# Side-chain swaps in a nanobody designed against an OmpA family protein

The target was an OmpA family protein from Bacteroidota, possibly a single domain of it.

Target sequence: MFCCWIFFAAGFYTLLPESGPELSRLIKTMQENPSVEIRLEGHTENFGSKKEQMKLSKNRVKSVKKYLVEKGKIDEKRIDIIAYGGRYPISDGRTDEERAKNRRVEVRITKDK

Starting nanobody, numbered sequentially along the chain: QVQLQESGGGLVQAGGSLRLSCAASGIIGRIIQMAWYRQTPGKQRERIAIIDYLGMTYYVDSVKGRFTISRDDAKNTMYLQMNSLIPEDTAVYYCNLLLRRRGIFRQFWGRGTQVTVSS

All structures and binding changes came from computational prediction, and none was measured in the lab.

## Around target residues Thr14 to Glu18

In comparison to the starting nanobody, the design carrying Asp52 to Asn in CDR2 showed a large loss of predicted affinity. Asp52 had rested against target Thr14 and formed a hydrogen bond with the Leu15 backbone. With Asn, no reliable bound arrangement emerged. The two side chains are close in size, so the missing charge may have mattered. The swap was dropped.

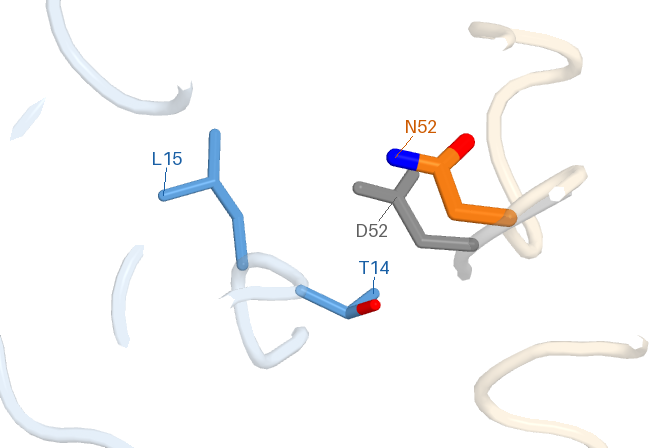
Asp52 to Asn beside target Thr14 and Leu15, with the old side chain in gray, the new one in orange and target residues in blue. These views use one predicted model apiece and draw its polar contacts as dashes; a bond that most other predictions lack is treated as absent in the text.

Arg30 to Ser in CDR1, together with Arg100 to Gln in CDR3, gave a better predicted binder. Neither residue at position 30 held a consistent contact. At position 100, a salt bridge to target Glu18 became a neutral hydrogen bond, so the charge pair appeared dispensable. Binder Tyr53 gained packing and a hydrogen bond at target Leu16, while CDR2 lost some contact with Thr14, Leu15 and Glu70. Neither swap could be credited alone, and both entered the current lead.

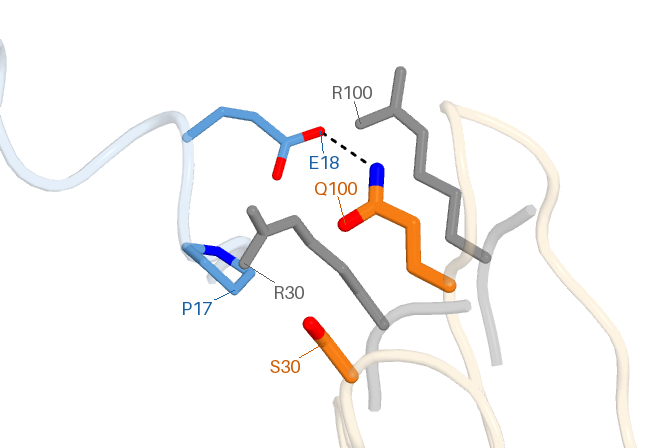
Arg100 to Gln and Arg30 to Ser, with target Pro17 and Glu18.

Predicted binding after Ile32 to Val in CDR1 and Gly103 to Arg in CDR3 was stronger. Val, one carbon smaller, kept the contacts with target Leu16 and Pro17, and the new Arg only grazed target Ala100. Binder Ile50 regained target Thr14, and binder Leu54 settled against Leu15 and Pro17. Meanwhile, binder Asp52 lost its packing on Thr14 and Tyr53 let go of Leu16. These mixed shifts did not explain the gain. Both swaps were carried forward.

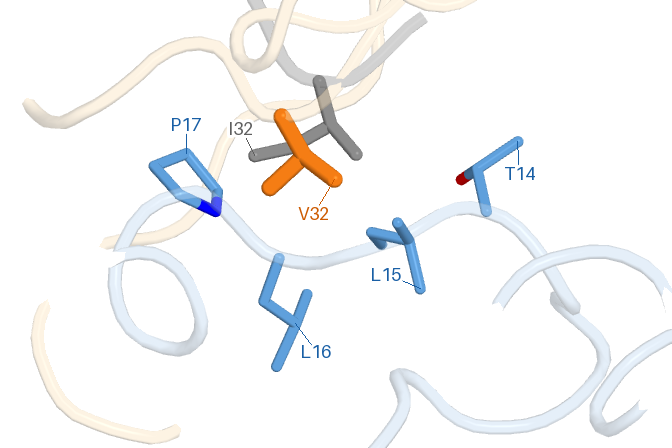
Ile32 to Val near target Thr14, Leu15, Leu16 and Pro17.

Modelling Asp52 to Gln with Gln107 to Trp in CDR3 suggested much poorer binding. In the current lead, Asp52 only brushed target Leu15, and Gln107 lay against Phe12. The new design could not be placed reliably on the target. The bulky Trp may have contributed, but the result echoed the earlier amide at position 52. Neither swap was kept.

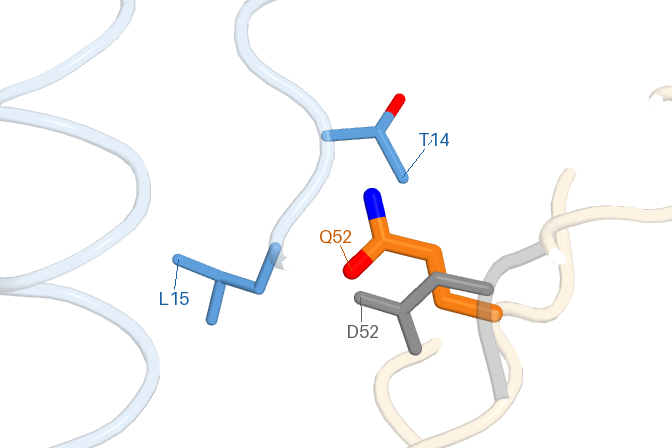
Asp52 to Gln beside target Thr14 and Leu15.

## Around target residues Ala9 to Thr14

Relative to the current lead, the binder carrying Ile50 to Met in CDR2 and Phe105 to Pro in CDR3 showed a large drop in predicted affinity. Ile50 had packed against target Tyr13 and Thr14, whereas the more flexible Met scarcely reached Thr14. Pro kept target Ala9 but met Phe12 instead of Leu16. Binder Arg47 gained a hydrogen bond to target Tyr13, while binder Val32 and Leu54 lost Pro17. Either swap could have disturbed the nonpolar fit, and both were discarded.

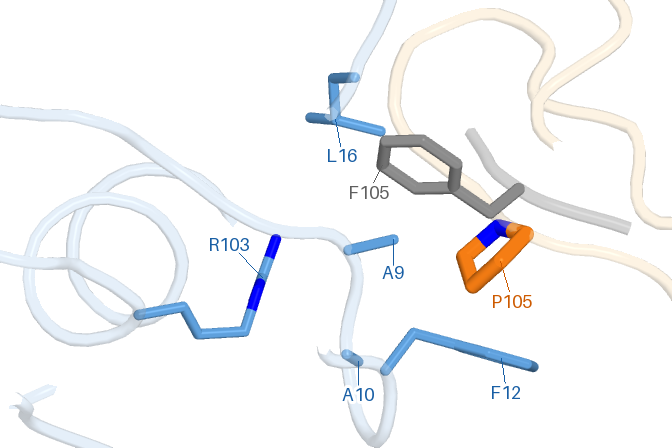
Phe105 to Pro among target Ala9, Ala10, Phe12, Leu16 and Arg103.

Phe105 to Val alone made a much worse predicted binder. The Phe ring had spanned target Ala9 and Leu16, and with Val the model found no dependable complex. Val is also hydrophobic but much shorter, which suggested that this site needed reach as well as nonpolar character. Phe105 stayed.

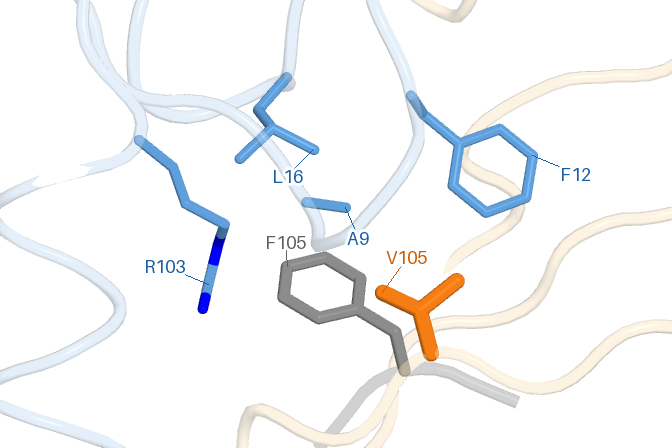
Phe105 to Val near target Ala9, Phe12, Leu16 and Arg103.

Computed binding after Gln33 to His in CDR1 and Gln100 to Tyr was about the same. His, which can also donate and accept hydrogen bonds, reproduced the packing on target Phe12 and Thr14 and the hydrogen bond to Thr14. Tyr100 gave up the hydrogen bond to Glu18 and barely met that residue, and binder Val32 lost target Pro17. The Glu18 bond therefore seemed nonessential, unless His compensated for it. The current lead was unchanged.

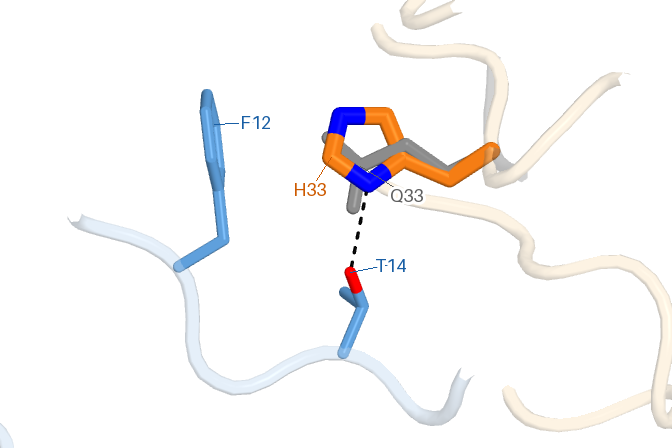
Gln33 to His against target Phe12 and Thr14.

## CDR2 and the edges of the site

Modelling Leu54 to Trp in CDR2 suggested better binding to the target. Leu had packed against Leu15 in a target loop and against the helical residues Pro17, Gly20 and Tyr67. Trp kept all of these and added a hydrogen bond to the Leu16 backbone, while its own backbone bonded to target Lys71. Binder Asp52 and Tyr53 gained packing on Thr14 and Pro17, respectively, although Val32 lost Pro17. The indole probably suited this site because it combines a broad nonpolar face with an NH donor that Leu lacks. This design became the current lead.

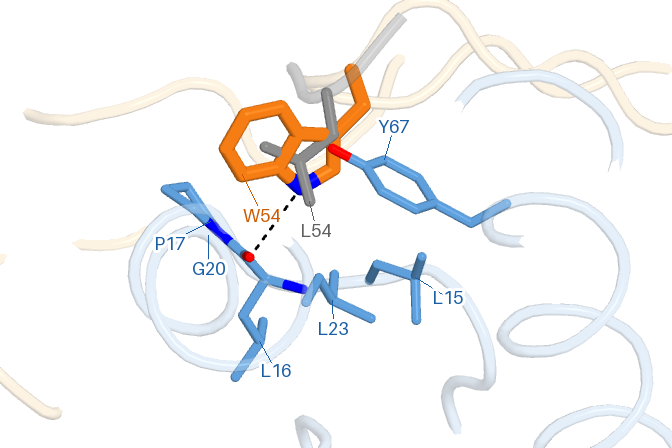
Leu54 to Trp among target Leu15, Leu16, Pro17, Gly20, Leu23 and Tyr67.

Compared with the current lead, the binder carrying Ile28 to Thr in CDR1 and Arg103 to Gly showed essentially no change in predicted affinity. Neither position stayed in contact with the target before or after. Returning to Gly at no evident cost hinted that binder Arg103 contributed little, although the paired swap left this uncertain. Neither change was adopted.

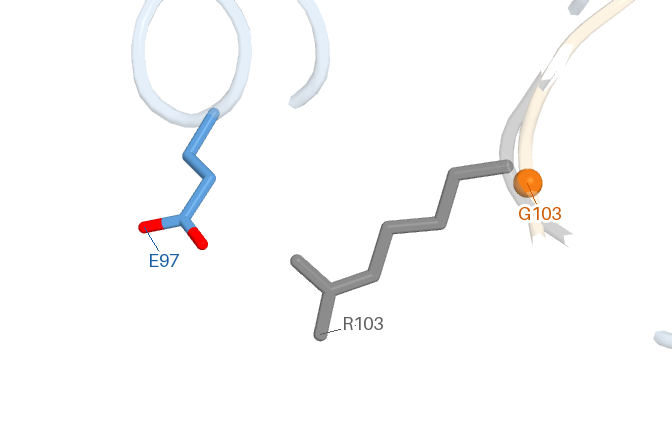
Arg103 to Gly in the binder, shown with target Glu97.

Ile50 to Phe with Tyr53 to Met, both in CDR2, yielded a far worse predicted binder. Phe reached target Thr14 as well as Tyr13, and Met preserved the contact with Pro17. However, binder Asp52 lost Thr14, Tyr58 lost Tyr13, and Trp54 lost its hydrogen bond to the Leu16 backbone. The larger ring at position 50 may have displaced its neighbors, though an effect of Met could not be excluded. Both swaps were rejected.

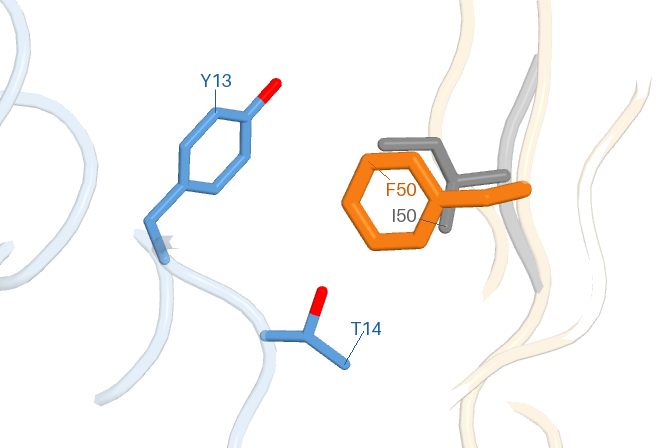
Ile50 to Phe against target Tyr13 and Thr14.

Predicted binding after Tyr53 to Trp alone was about the same. Both rings lay against target Pro17, a common pairing for aromatic side chains. The larger ring found no additional partner, which may be why it brought no benefit. Tyr53 was retained.

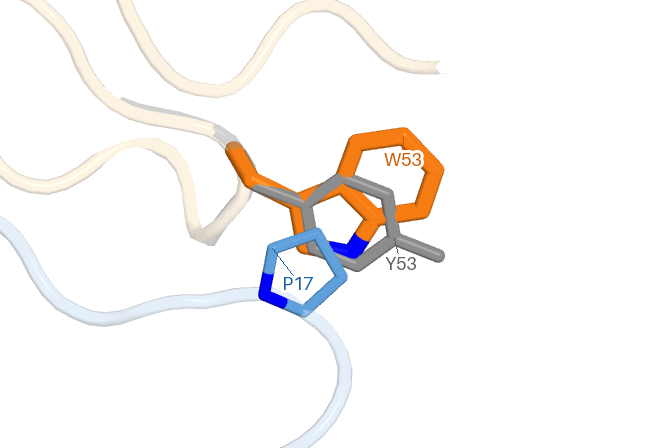
Tyr53 to Trp beside target Pro17.

## Nonpolar and aromatic contacts across the loops

Modelling Leu98 to Ile with Phe105 to Tyr, both in CDR3, pointed to much poorer binding. Ile still met target Phe12, and Tyr still spanned Ala9 and Leu16. In CDR1, Val32 shifted from target Leu16 to Pro17, and Gln33 lost its packing on Thr14. These small changes did not readily account for so large a loss. A hydroxyl in a nonpolar site or the altered branching at position 98 might have been responsible. The pair was set aside.

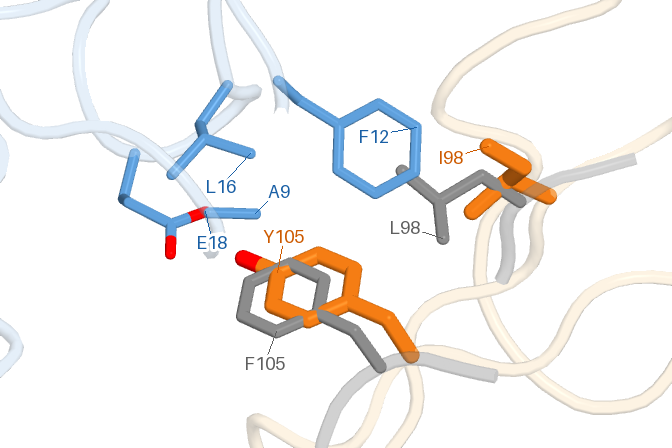
Phe105 to Tyr and Leu98 to Ile, with target Ala9, Phe12, Leu16 and Glu18.

Against the current lead, the binder carrying Trp54 to Leu and Gln100 to Ser showed a large predicted loss of affinity. Leu held only target Leu15 and Tyr67, giving up Pro17, Gly20 and both hydrogen bonds. The short Ser no longer engaged Glu18. The result agreed with the earlier benefit of Trp54, although Ser100 may have added to the loss. Trp54 and Gln100 stayed.

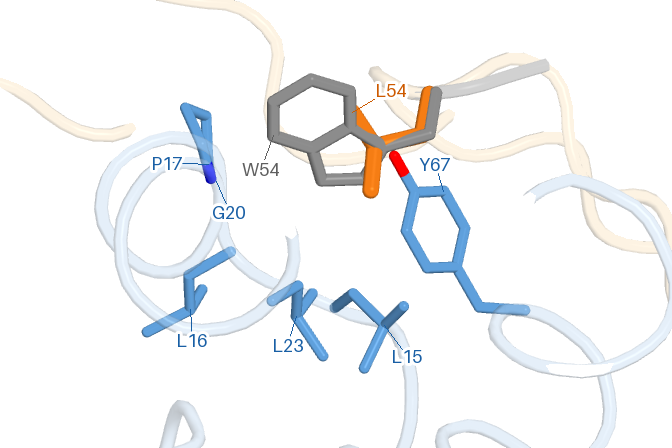
Trp54 to Leu among target Leu15, Leu16, Pro17, Gly20, Leu23 and Tyr67.

Tyr53 to Phe combined with Phe105 to Val produced a worse predicted binder. Phe53 kept the ring contact with target Pro17, while Val105 touched Ala9 but no longer reached Leu16. Since Val105 had already been unfavorable alone, it was the likelier cause. Neither swap was carried forward.

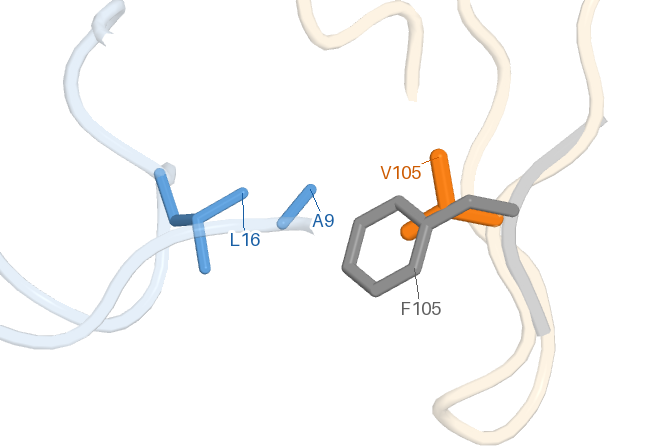
Phe105 to Val with target Ala9 and Leu16.

Binding after Ser30 to Val in CDR1 was computed to be about the same. Both residues only skimmed target Pro17, so the added nonpolar surface probably had little to cover. Ser30 remained.

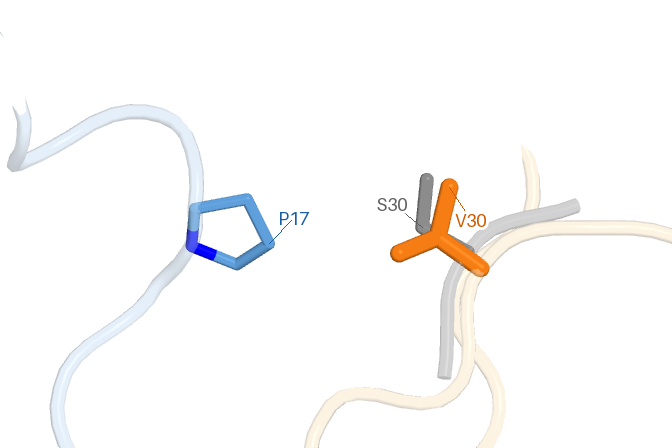
Ser30 to Val near target Pro17.

Modelling Val32 to Leu with binder Arg103 to Ala suggested poorer binding. Leu reached target Pro17 in addition to Leu16, and position 103 again made no lasting contact. The extra packing thus did not explain the outcome. Because Gly had seemed tolerable at position 103, a poorer fit of the longer Leu was plausible but unproven. Both swaps were dropped.

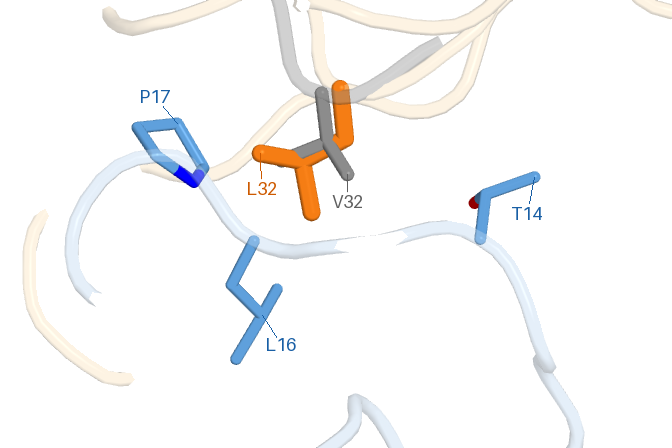
Val32 to Leu near target Thr14, Leu16 and Pro17.

In comparison to the current lead, the binder carrying Tyr58 to Phe in CDR2 showed no appreciable change in predicted affinity. Phe kept the packing against target Tyr13 and Thr14 in the loop and Ser63 and Lys66 in the helix. The ring, rather than the hydroxyl, appeared to do the work. Tyr58 was left in place.

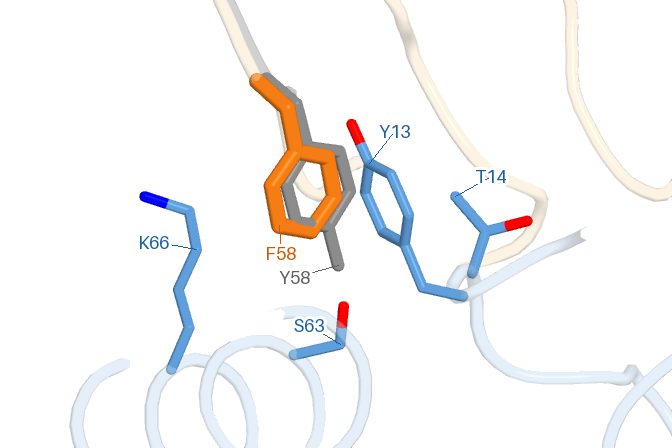
Tyr58 to Phe among target Tyr13, Thr14, Ser63 and Lys66.

## The interface as a whole

The best design carried Arg30 to Ser, Ile32 to Val, Leu54 to Trp, Arg100 to Gln and Gly103 to Arg. It was predicted to bind far better than the starting nanobody, with a confidently modelled interface.

Final sequence: QVQLQESGGGLVQAGGSLRLSCAASGIIGSIVQMAWYRQTPGKQRERIAIIDYWGMTYYVDSVKGRFTISRDDAKNTMYLQMNSLIPEDTAVYYCNLLLQRRRIFRQFWGRGTQVTVSS

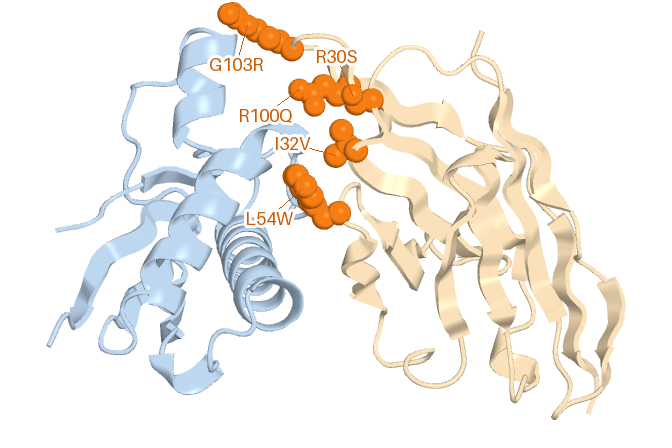
The final complex, with the target in pale blue, the binder in pale orange and side chains that differ from the start as orange spheres.

The predictions favored a largely nonpolar binder surface covering the target from Ala9 to Gly20 and the helical face from Ser63 to Lys71. The clearest preferences were Trp54, which added hydrogen bonding to its packing between target loop and helix, Phe105 across target Ala9 and Leu16, and Asp52 beside Thr14. Compact aliphatic residues, Val32 on target Leu16 and Ile50 on Tyr13, were also favored, though only paired swaps supported this. Binder Leu98 and Gln107 covered target Phe12, and Met56 lay along the helix, but none was varied alone.

Other binder positions allowed more latitude. The predictions accepted Tyr or Trp at 53, Tyr or Phe at 58, and apparently Gln or His as the hydrogen-bonding residue at 33. Position 100 did not need a positive charge opposite target Glu18, and positions 28, 30 and 103 made little contact. The changes to avoid, on these predictions, were an amide in place of Asp52, a shorter side chain at 105 and a return to Leu at 54. Tyr at 105 and replacements for Ile50 also warranted caution, since each appeared only in designs predicted to bind much more weakly.